Interviewer: The target is the CRISPR type III-B/RAMP module-associated protein Cmr5, from the PVC group: MQNLEQLRARNALDFIHNNAAITGPDGGNILSKLPTMIVADGLLATAAFAKAKGGDFEKTIDNIFTHLKALTITDGIQDLASKGALELQRASSEAIAYANYIKRFGKAKRKEG

The starting design is a 94-residue minibinder: NVYKLLLKVLEAFLNGDEEEVEEYLDELEDYAEDHGNDDLLRIVRRFQSQDWTFDELMDFFDDVLDVFDDDGDGDDDFFDDDDRRRRRRRRRRR

The predicted pose of the binder on its target:
Amino acid sequence: MQNLEQLRARNALDFIHNNAAITGPDGGNILSKLPTMIVADGLLATAAFAKAKGGDFEKTIDNIFTHLKALTITDGIQDLASKGALELQRASSEAIAYANYIKRFGKAKRKEG
Amino acid sequence: NVYKLLLKVLEAFLNGDEEEVEEYLDELEDYAEDHGNDDLLRIVRRFQSQDWTFDELMDFFDDVLDVFDDDGDGDDDFFDDDDRRRRRRRRRRR
């Protein structure tokens, strides 16, 4: 099977292709800030904020959790909230790495036009 | 449309389609030649001359993006004028 980096890249590219509108002016800010928010505030707090905001923020966080579920790291926010510190740390590290791919590919997609 | 070609190279690589990777890299090379962009041309030719690992592809992706980050005209670029009056120190340190 392809390695983890390639899986991150594939899932991020698929998300950007299927949601090209999110790379516009408002969505671009979300994509650029998301890795930093996860580092600063933590994955669960960031996810709660994204769900409360809705829209492009929620779409992006939902895709991150879809990626985590595909990796069998967590089944979702509720599942992750019930896990210990080690599992949360693993999920957060993967979410950050994945969100960086979304950011990179979103930048290229935004500039495509 | 260098960004479109860049994303197509990435997609072709992830799909394992070596022929498409070669084709889109050739289009990028042609673009660089047509526009006289020596930095891009060097980056593309270096990648063409190597074995294609994913790590090298992502380095290539980032290198291409870096060539054009400073080329924003300001009209369609999301990068706003929050650029401080900070000047390009690298130019002054040459």
């Amino acid at each position: 099977m392809q390695n983890l980096e390639q899986l991150r890249a594939r899932n991020a590219l698929d998300f950007i292709h299927n949601n090209a509108a999110i790379t516009g002016p408002d969505g671009g800010n979300i994509l650029s800030k998301l890795p930093t928010m996860i580092v600063a505030d933590g994955l669960l707090a960031t996810a709660a904020f994204a769900k409360a905001k809705g829209g492009d923020f929620e779409k992006t966080i939902d895709n991150i959790f879809t990626h985590l579920k595909a990796l069998t790291i967590t089944d979702g926010i509720q599942d992750l909230a019930s896990k210990g510190a080690l599992e949360l740390q693993r999920a957060s590290s993967e979410a950050i790495a994945y969100a960086n791919y979304i950011k990179r590919f979103g930048k290229a997609k935004r500039k495509e036009g | 449309n260098v960004y479109k070609l860049l994303l197509k190279v990435l997609e072709a690589f992830l799909n394992g389609d070596e022929e498409e990777v070669e084709e889109y890299l050739d289009e990028l090379e042609d673009y660089a030649e047509d526009h006289g962009n020596d930095d891009l041309l060097r980056i593309v030719r270096r990648f063409q001359s190597q074995d294609w690992t994913f790590d090298e592809l992502m380095d290539f992706f980032d290198d291409v993006l870096d060539v054009f980050d400073d080329d924003g005209d300001g009209d369609d670029d999301f990068f706003d004028d929050d650029d401080r009056r900070r000047r390009r120190r690298r130019r002054r340190r040459r």

Where do they meet?

Designer: The binder's first and fourth helices lie against a helical face of the target, formed mainly by the stretches from Glu5 to Leu13 and from Tyr101 to Glu112. Every structure and effect here is a computer prediction, with nothing measured. Mutations are always in the binder, and each mutant is compared with the incumbent, the best design so far.

Interviewer: Take Tyr3Glu + Phe54Asn. Tyr3 rests on the target's Ala108, Lys111 and Glu112, and Phe54 on its Glu5, Gln6, Ala9 and Tyr101. Is binding likely to strengthen?

Designer: No, it probably weakens greatly. Glu3 loses Ala108, while Asn54 loses Ala9 and hydrogen-bonds to Tyr101. Polar groups seem poor substitutes for the rings' packing, though either mutation could be responsible.

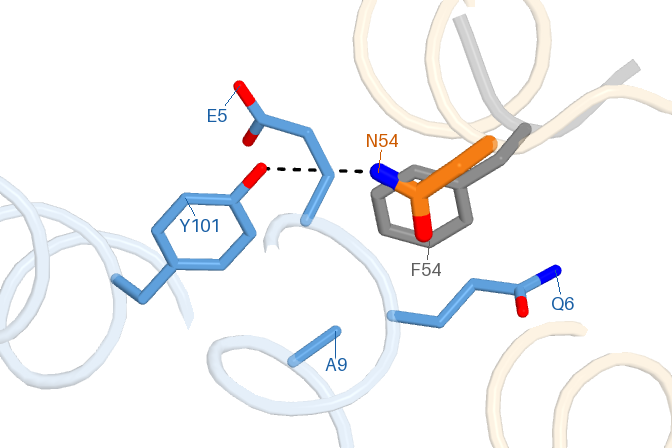
Phe54Asn beside the target's Glu5, Gln6, Ala9 and Tyr101, with the old side chain gray, the new one orange and target residues blue. The close-ups each come from a single predicted structure, whose polar contacts are dashed; the description keeps to bonds found in a majority of the models.

Interviewer: Leu7 touches the target's Ala108 and Lys109, and Met58 its Tyr101 and Phe105. Does Leu7Glu + Met58Leu enhance predicted binding?

Designer: No, it reduces it sharply. Glu7 forms a salt bridge with Lys109 but sits near the like charge of Glu112, and Leu58 misses Phe105. Lost hydrophobic contact probably outweighs the new bridge.

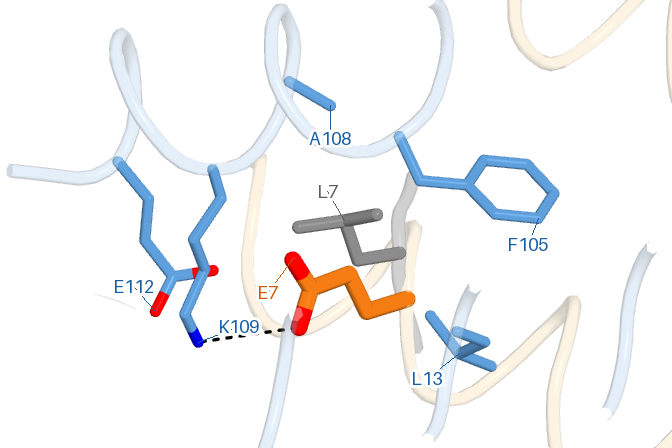
Leu7Glu with the target's Phe105, Ala108, Lys109 and Glu112.

Interviewer: Leu10 contacts the target's Leu13 and Phe105, and Asp69, in a loop, lies against its Lys107 in a salt bridge. Should Leu10Val + Asp69Glu go forward?

Designer: Yes, the pair is predicted to boost binding and becomes the incumbent. Val10 keeps only Phe105, and Glu69 retains the bridge. The binder's Leu7 gains Phe105, while its Leu65 leaves Ala108. Smaller valine may let the helix settle differently, but neither mutation can be credited separately.

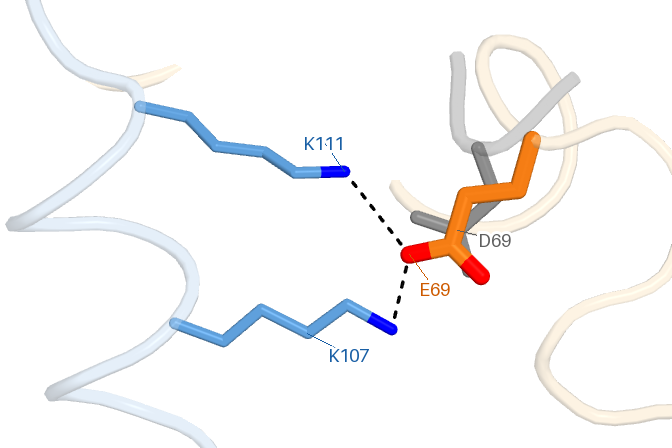
Asp69Glu near the target's Lys107 and Lys111.

Interviewer: What is the expected effect of Asn15Asp + Phe61Lys? Asn15 hydrogen-bonds to the target's Arg10, and Phe61 lies across its Arg104, Phe105 and Ala108.

Designer: Binding is expected to diminish severely, and no reliable complex emerges. I suspect lysine, which brings positive charge toward Arg104 where a hydrophobic ring used to sit.

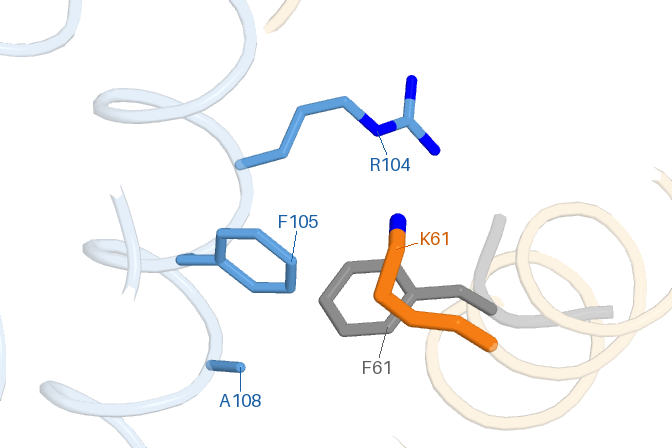
Phe61Lys with the target's Arg104, Phe105 and Ala108.

Interviewer: Leu7 now meets the target's Phe105, Ala108 and Lys109, and Met58 its Tyr101, Arg104 and Phe105. Is Leu7Phe + Met58Arg tighter, looser or the same?

Designer: Looser, by prediction. Phe7 keeps those partners and adds Leu13. Arg58 bridges to Glu5, but loses Phe105 and approaches the positive Arg104. Those costs may exceed the gains.

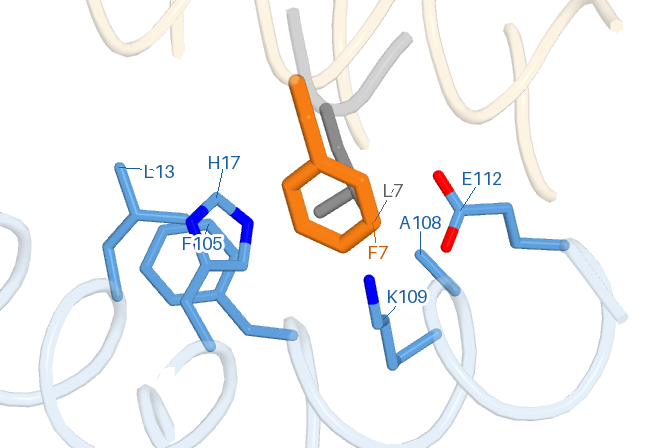
Leu7Phe among the target's Leu13, Phe105, Ala108 and Lys109.

Interviewer: Lys4 leans on the target's Glu112, and Glu69 pairs with its Lys107. Does Lys4Arg + Glu69Asn leave binding intact?

Designer: Yes, essentially untouched in the prediction, so the incumbent stays. Arg4 still meets Glu112, and Asn69 hydrogen-bonds to Lys107. A full salt bridge there appears dispensable.

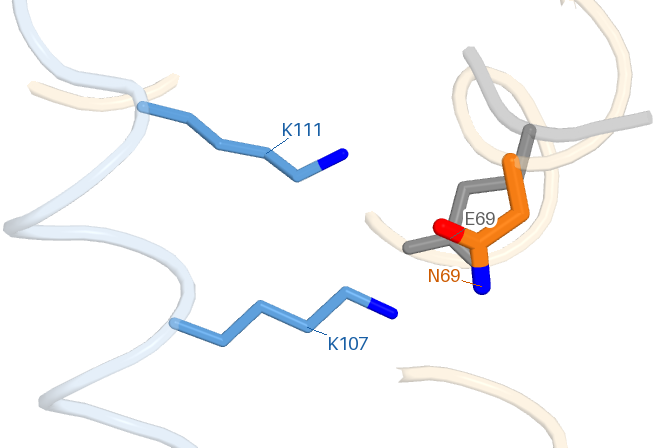
Glu69Asn beside the target's Lys107 and Lys111.

Interviewer: Is Lys4Asp + Leu7Ala + Glu69Tyr likely to strengthen binding? The old residues touch the target's Glu112, its patch around Ala108, and its Lys107, respectively.

Designer: No, it probably weakens it a great deal. Asp4 has no lasting contact, and Ala7 only grazes Leu13. Tyr69 lies against Lys107 and Lys111 and hydrogen-bonds to the Lys107 backbone, but the binder shifts and its Val10 loses Phe105. Alanine is plausibly too small to fill leucine's place.

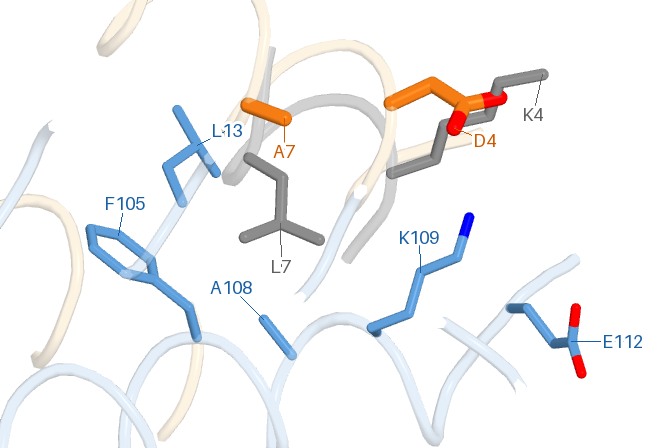
Leu7Ala and Lys4Asp with the target's Leu13, Phe105, Ala108, Lys109 and Glu112.

Interviewer: Leu7 and Met58 share the target's Phe105, while Leu65 just brushes its Lys107. Does Leu7Lys + Met58Asn + Leu65Ile enhance predicted binding?

Designer: No, it reduces it drastically, leaving the binder's placement uncertain. Both of those partners of Phe105 turn polar, and Lys7 may also repel the target's Lys109.

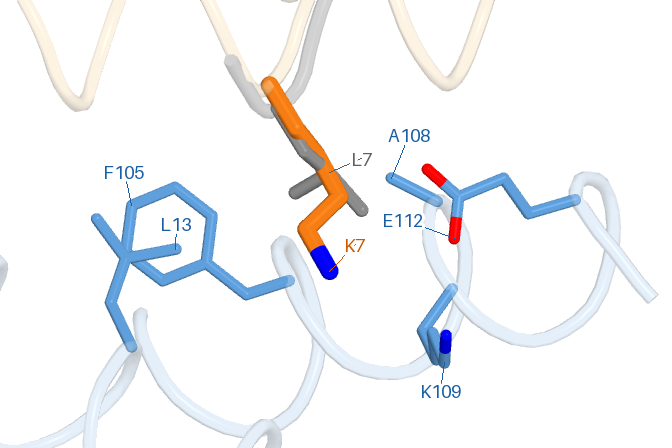
Leu7Lys near the target's Phe105, Ala108 and Lys109.

Interviewer: Should Lys4Pro + Phe13Tyr + Leu14Met go forward? Lys4 touches the target's Glu112, and the binder's Phe13 skims Gln6. Leu14 rests on the target's Gln6, Ala9 and Arg10, with a backbone hydrogen bond to Arg10.

Designer: No, the set is predicted to undermine binding. Pro4 and Tyr13 keep the old contacts, while Met14 trades Gln6 for Leu13 and the binder shifts. Proline may disturb the helix, or methionine may fit less well.

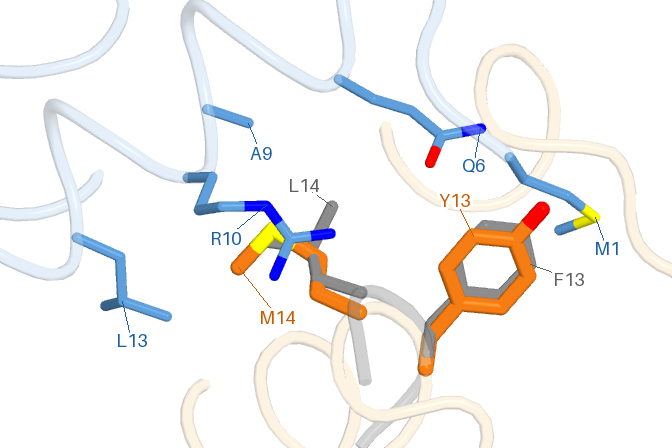
Leu14Met and Phe13Tyr with the target's Gln6, Ala9, Arg10 and Leu13.

Interviewer: What do you expect from Leu14Ile + Phe54Val + Phe61Leu? Leu14 and Phe54 share the target's Gln6 and Ala9, and Phe61 spans its Arg104, Phe105 and Ala108.

Designer: Diminished binding is expected. Ile14 exchanges Gln6 for Leu13 and Phe105, Val54 loses Ala9, and Leu61 loses Ala108. The binder moves, bringing its Asp55 near the target's similarly charged Glu5. All three remain hydrophobic, so shape and size seem to matter too.

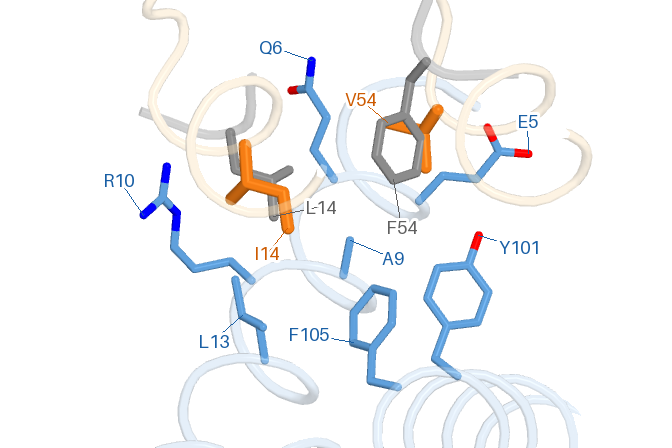
Leu14Ile and Phe54Val around the target's Glu5, Gln6, Ala9, Arg10 and Tyr101.

Interviewer: Lys4 meets the target's Glu112, Asn15 bonds to its Arg10, and Phe61 covers its Arg104, Phe105 and Ala108. Your verdict on Lys4Gln + Asn15His + Phe61Tyr?

Designer: About the same predicted binding, so nothing is carried forward. Gln4 keeps Glu112, but His15 makes no persistent contact. Tyr61 preserves the ring's packing and adds a hydrogen bond to the Arg104 backbone. Either the Asn15 bond matters little or the new one compensates.

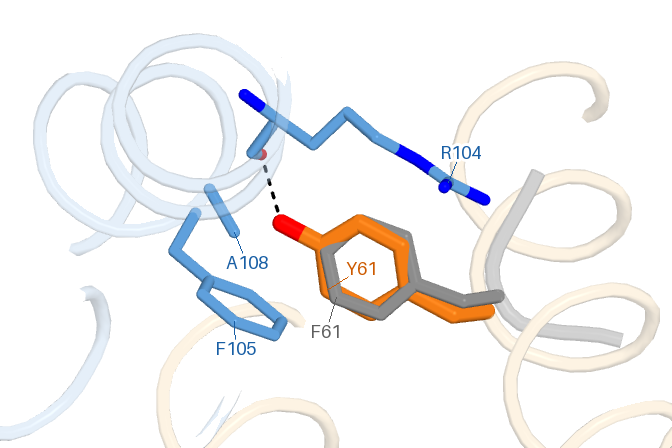
Phe61Tyr against the target's Arg104, Phe105 and Ala108.

Interviewer: Val10 touches the target's Phe105, and Leu14 its Gln6, Ala9 and Arg10. Does Val10Lys + Leu14Arg leave binding intact?

Designer: No, it is predicted to impair it badly, with no dependable arrangement of the chains. Burying positive charges beside a target already rich in arginine and lysine is probably costly.

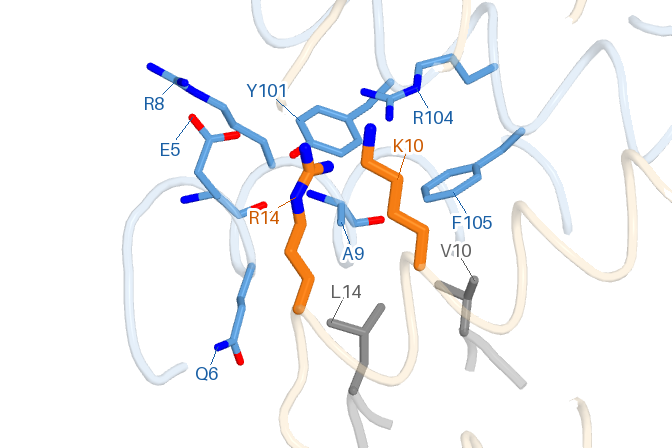
Leu14Arg and Val10Lys, overlaid on the incumbent's pose, with the target's Glu5, Gln6, Ala9, Tyr101 and Phe105.

Interviewer: Is Phe13Gln + Leu14Arg + Phe61Ile likely to strengthen binding? Phe13 grazes the target's Gln6, Leu14 sits by its Ala9 and Arg10, and Phe61 by its Phe105.

Designer: No, it probably weakens it severely, and again the docking is unresolved. Arg14 is common to this mutant and the previous one, which suggests it is unwelcome, but removing two rings could also contribute.

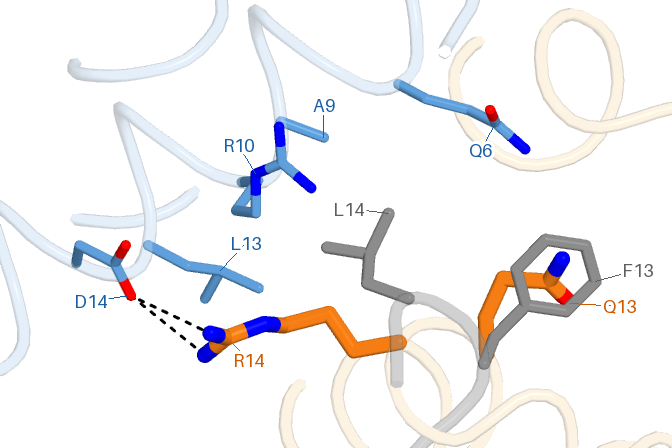
Leu14Arg and Phe13Gln near the target's Gln6, Ala9, Arg10 and Leu13.

Interviewer: Val10 and Phe61 both contact the target's Phe105. Does Val10Glu + Phe61Val enhance predicted binding?

Designer: No, it reduces it greatly, and no trustworthy complex forms. A carboxylate beside Phe105 and a much smaller side chain at 61 would plausibly break up the hydrophobic cluster.

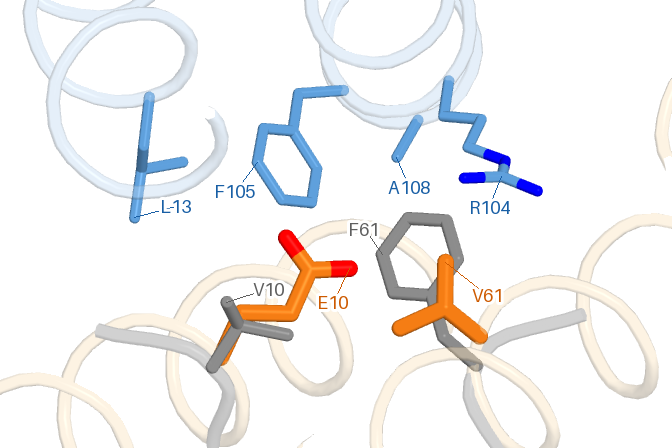
Phe61Val and Val10Glu with the target's Leu13, Arg104, Phe105 and Ala108.

Interviewer: Should Leu7Ile + Met58Ser go forward? Leu7 lies on the target's Phe105, Ala108 and Lys109, and Met58 on its Tyr101, Arg104 and Phe105.

Designer: No, the pair seems to undermine predicted binding heavily. Ile7 loses Phe105, and Ser58 gives up its packing for hydrogen bonds to Arg104, which the binder's Phe61 no longer touches. Those bonds apparently cannot replace the cover over the target's aromatic rings.

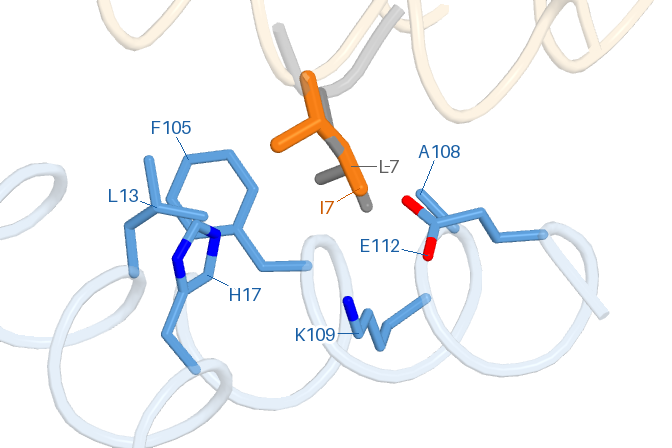
Leu7Ile among the target's Leu13, Phe105, Ala108 and Lys109.

Interviewer: Asn1 touches the target's Glu112, Tyr3 its Ala108, Lys111 and Glu112, and Asp75 has no regular partner. What is expected of Asn1Ser + Tyr3Phe + Asp75Glu?

Designer: It is expected to enhance binding, and becomes the incumbent. Ser1 hardly reaches Glu112, Phe3 keeps tyrosine's partners, and Glu75 remains unengaged. The binder's Leu65 regains Ala108. Dropping the hydroxyl may improve the fit, but these small contact changes do not settle the cause.

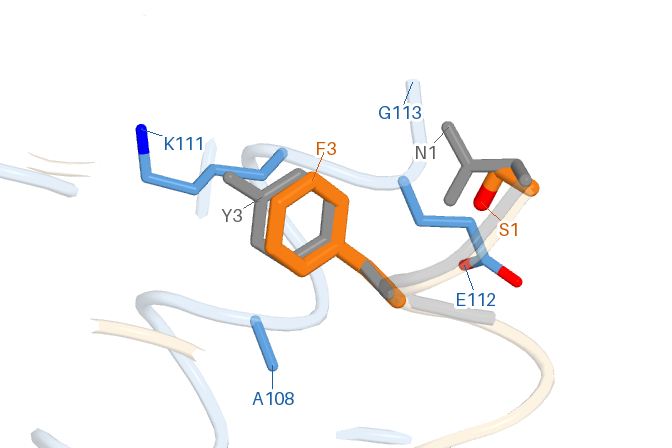
Tyr3Phe and Asn1Ser beside the target's Ala108, Lys111 and Glu112.

Interviewer: Phe61 still covers the target's Arg104, Phe105 and Ala108, while Glu69 now rests on its Lys111. Is Phe61Met + Glu69Trp tighter, looser or the same?

Designer: Much looser, as modelled. Met61 misses Ala108, Trp69 scarcely meets Lys111, and the binder's Leu7 loses Phe105. A flexible chain may be unable to fill the space a flat ring occupies.

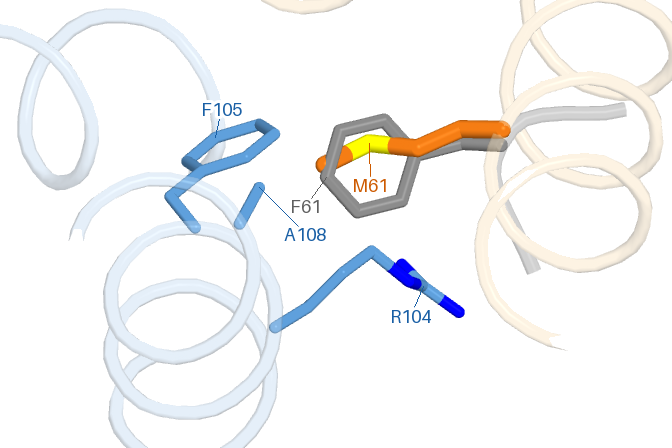
Phe61Met with the target's Arg104, Phe105 and Ala108.

Interviewer: Does Lys4Tyr + Glu11Asn + Phe61Leu leave binding intact? Lys4 contacts the target's Glu112, Glu11 its Leu13, and Phe61 the same patch as before.

Designer: No, the prediction is a large impairment. Tyr4 keeps Glu112, and Asn11 keeps Leu13 while adding a hydrogen bond to Arg10, but the binder's Leu14 loses its backbone bond to that arginine. Leu61 retains only Phe105, which again points to a need for the ring.

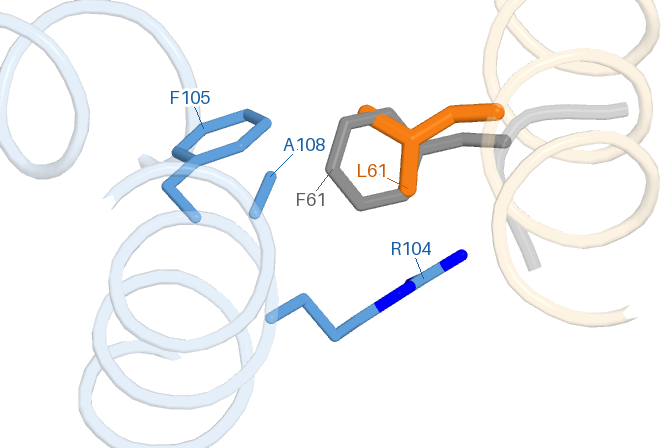
Phe61Leu beside the target's Arg104, Phe105 and Ala108.

Interviewer: Glu23 and Ile43 make no sustained contact, while Phe54 sits on the target's Glu5, Gln6, Ala9 and Tyr101. Is Glu23Lys + Ile43Val + Phe54Leu likely to strengthen binding?

Designer: No, it is probably neutral, and the incumbent stays. Lys23 and Val43 remain unengaged. The binder shifts, and Leu54 keeps only Glu5 and Gln6. The contacts do not explain why this costs so little, but a ring at 54 seems optional.

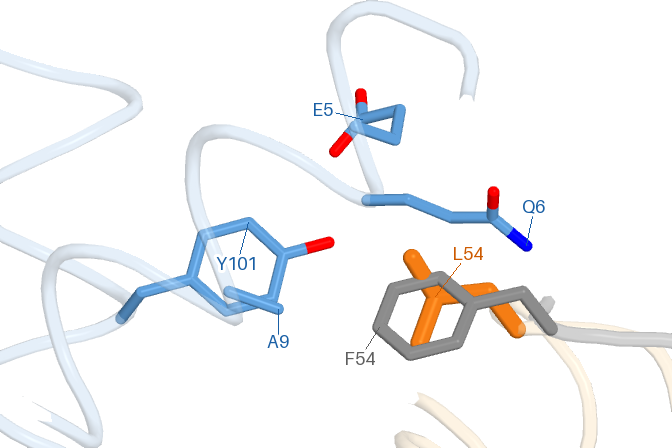
Phe54Leu with the target's Glu5, Gln6, Ala9 and Tyr101.

Interviewer: Which design is best overall?

Designer: The one carrying Asn1Ser + Tyr3Phe + Leu10Val + Asp69Glu + Asp75Glu. It is predicted to bind better than the start, with a confidently modelled interface. Its sequence is: SVFKLLLKVVEAFLNGDEEEVEEYLDELEDYAEDHGNDDLLRIVRRFQSQDWTFDELMDFFDDVLDVFEDDGDGEDDFFDDDDRRRRRRRRRRR

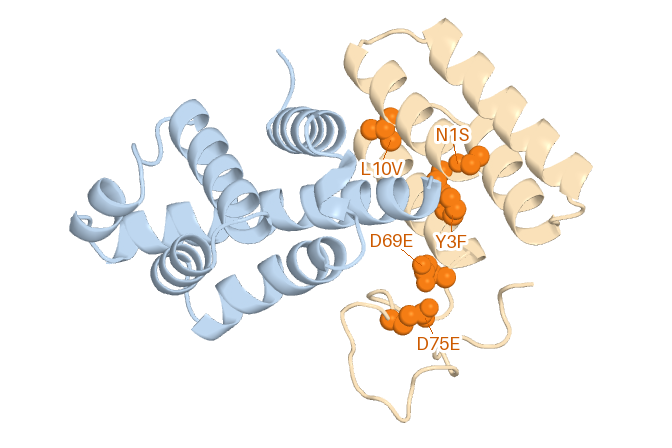
The final complex, with the target pale blue, the binder pale orange and side chains that differ from the start as orange spheres.

Interviewer: What does this target want from a binder?

Designer: The predictions favor hydrophobic cover over the target's Tyr101, Phe105 and Ala108, supplied by the binder's Leu7, Val10, Met58 and Phe61. Position 61 appears to need an aromatic ring, since only the tyrosine mutant holds level. Every mutant replacing Leu7 or Met58 falls behind, although Met58 never changes without Leu7. All the mutations come in groups, so individual roles remain inferences.

On one side, the predictions favor Leu14 against the target's Ala9 and Arg10, with phenylalanine or leucine at 54. On the other, they favor Phe3 against its Ala108, Lys111 and Glu112. The binder's Asp62 forms a salt bridge with Arg104, but its importance is untested. Positions 4, 15 and 69 seem to accept some polar alternatives.

They disfavor charges at binder positions 7, 10, 14, 58 and 61, small side chains at 7, 58 and 61, and giving up central packing to gain a hydrogen bond or salt bridge.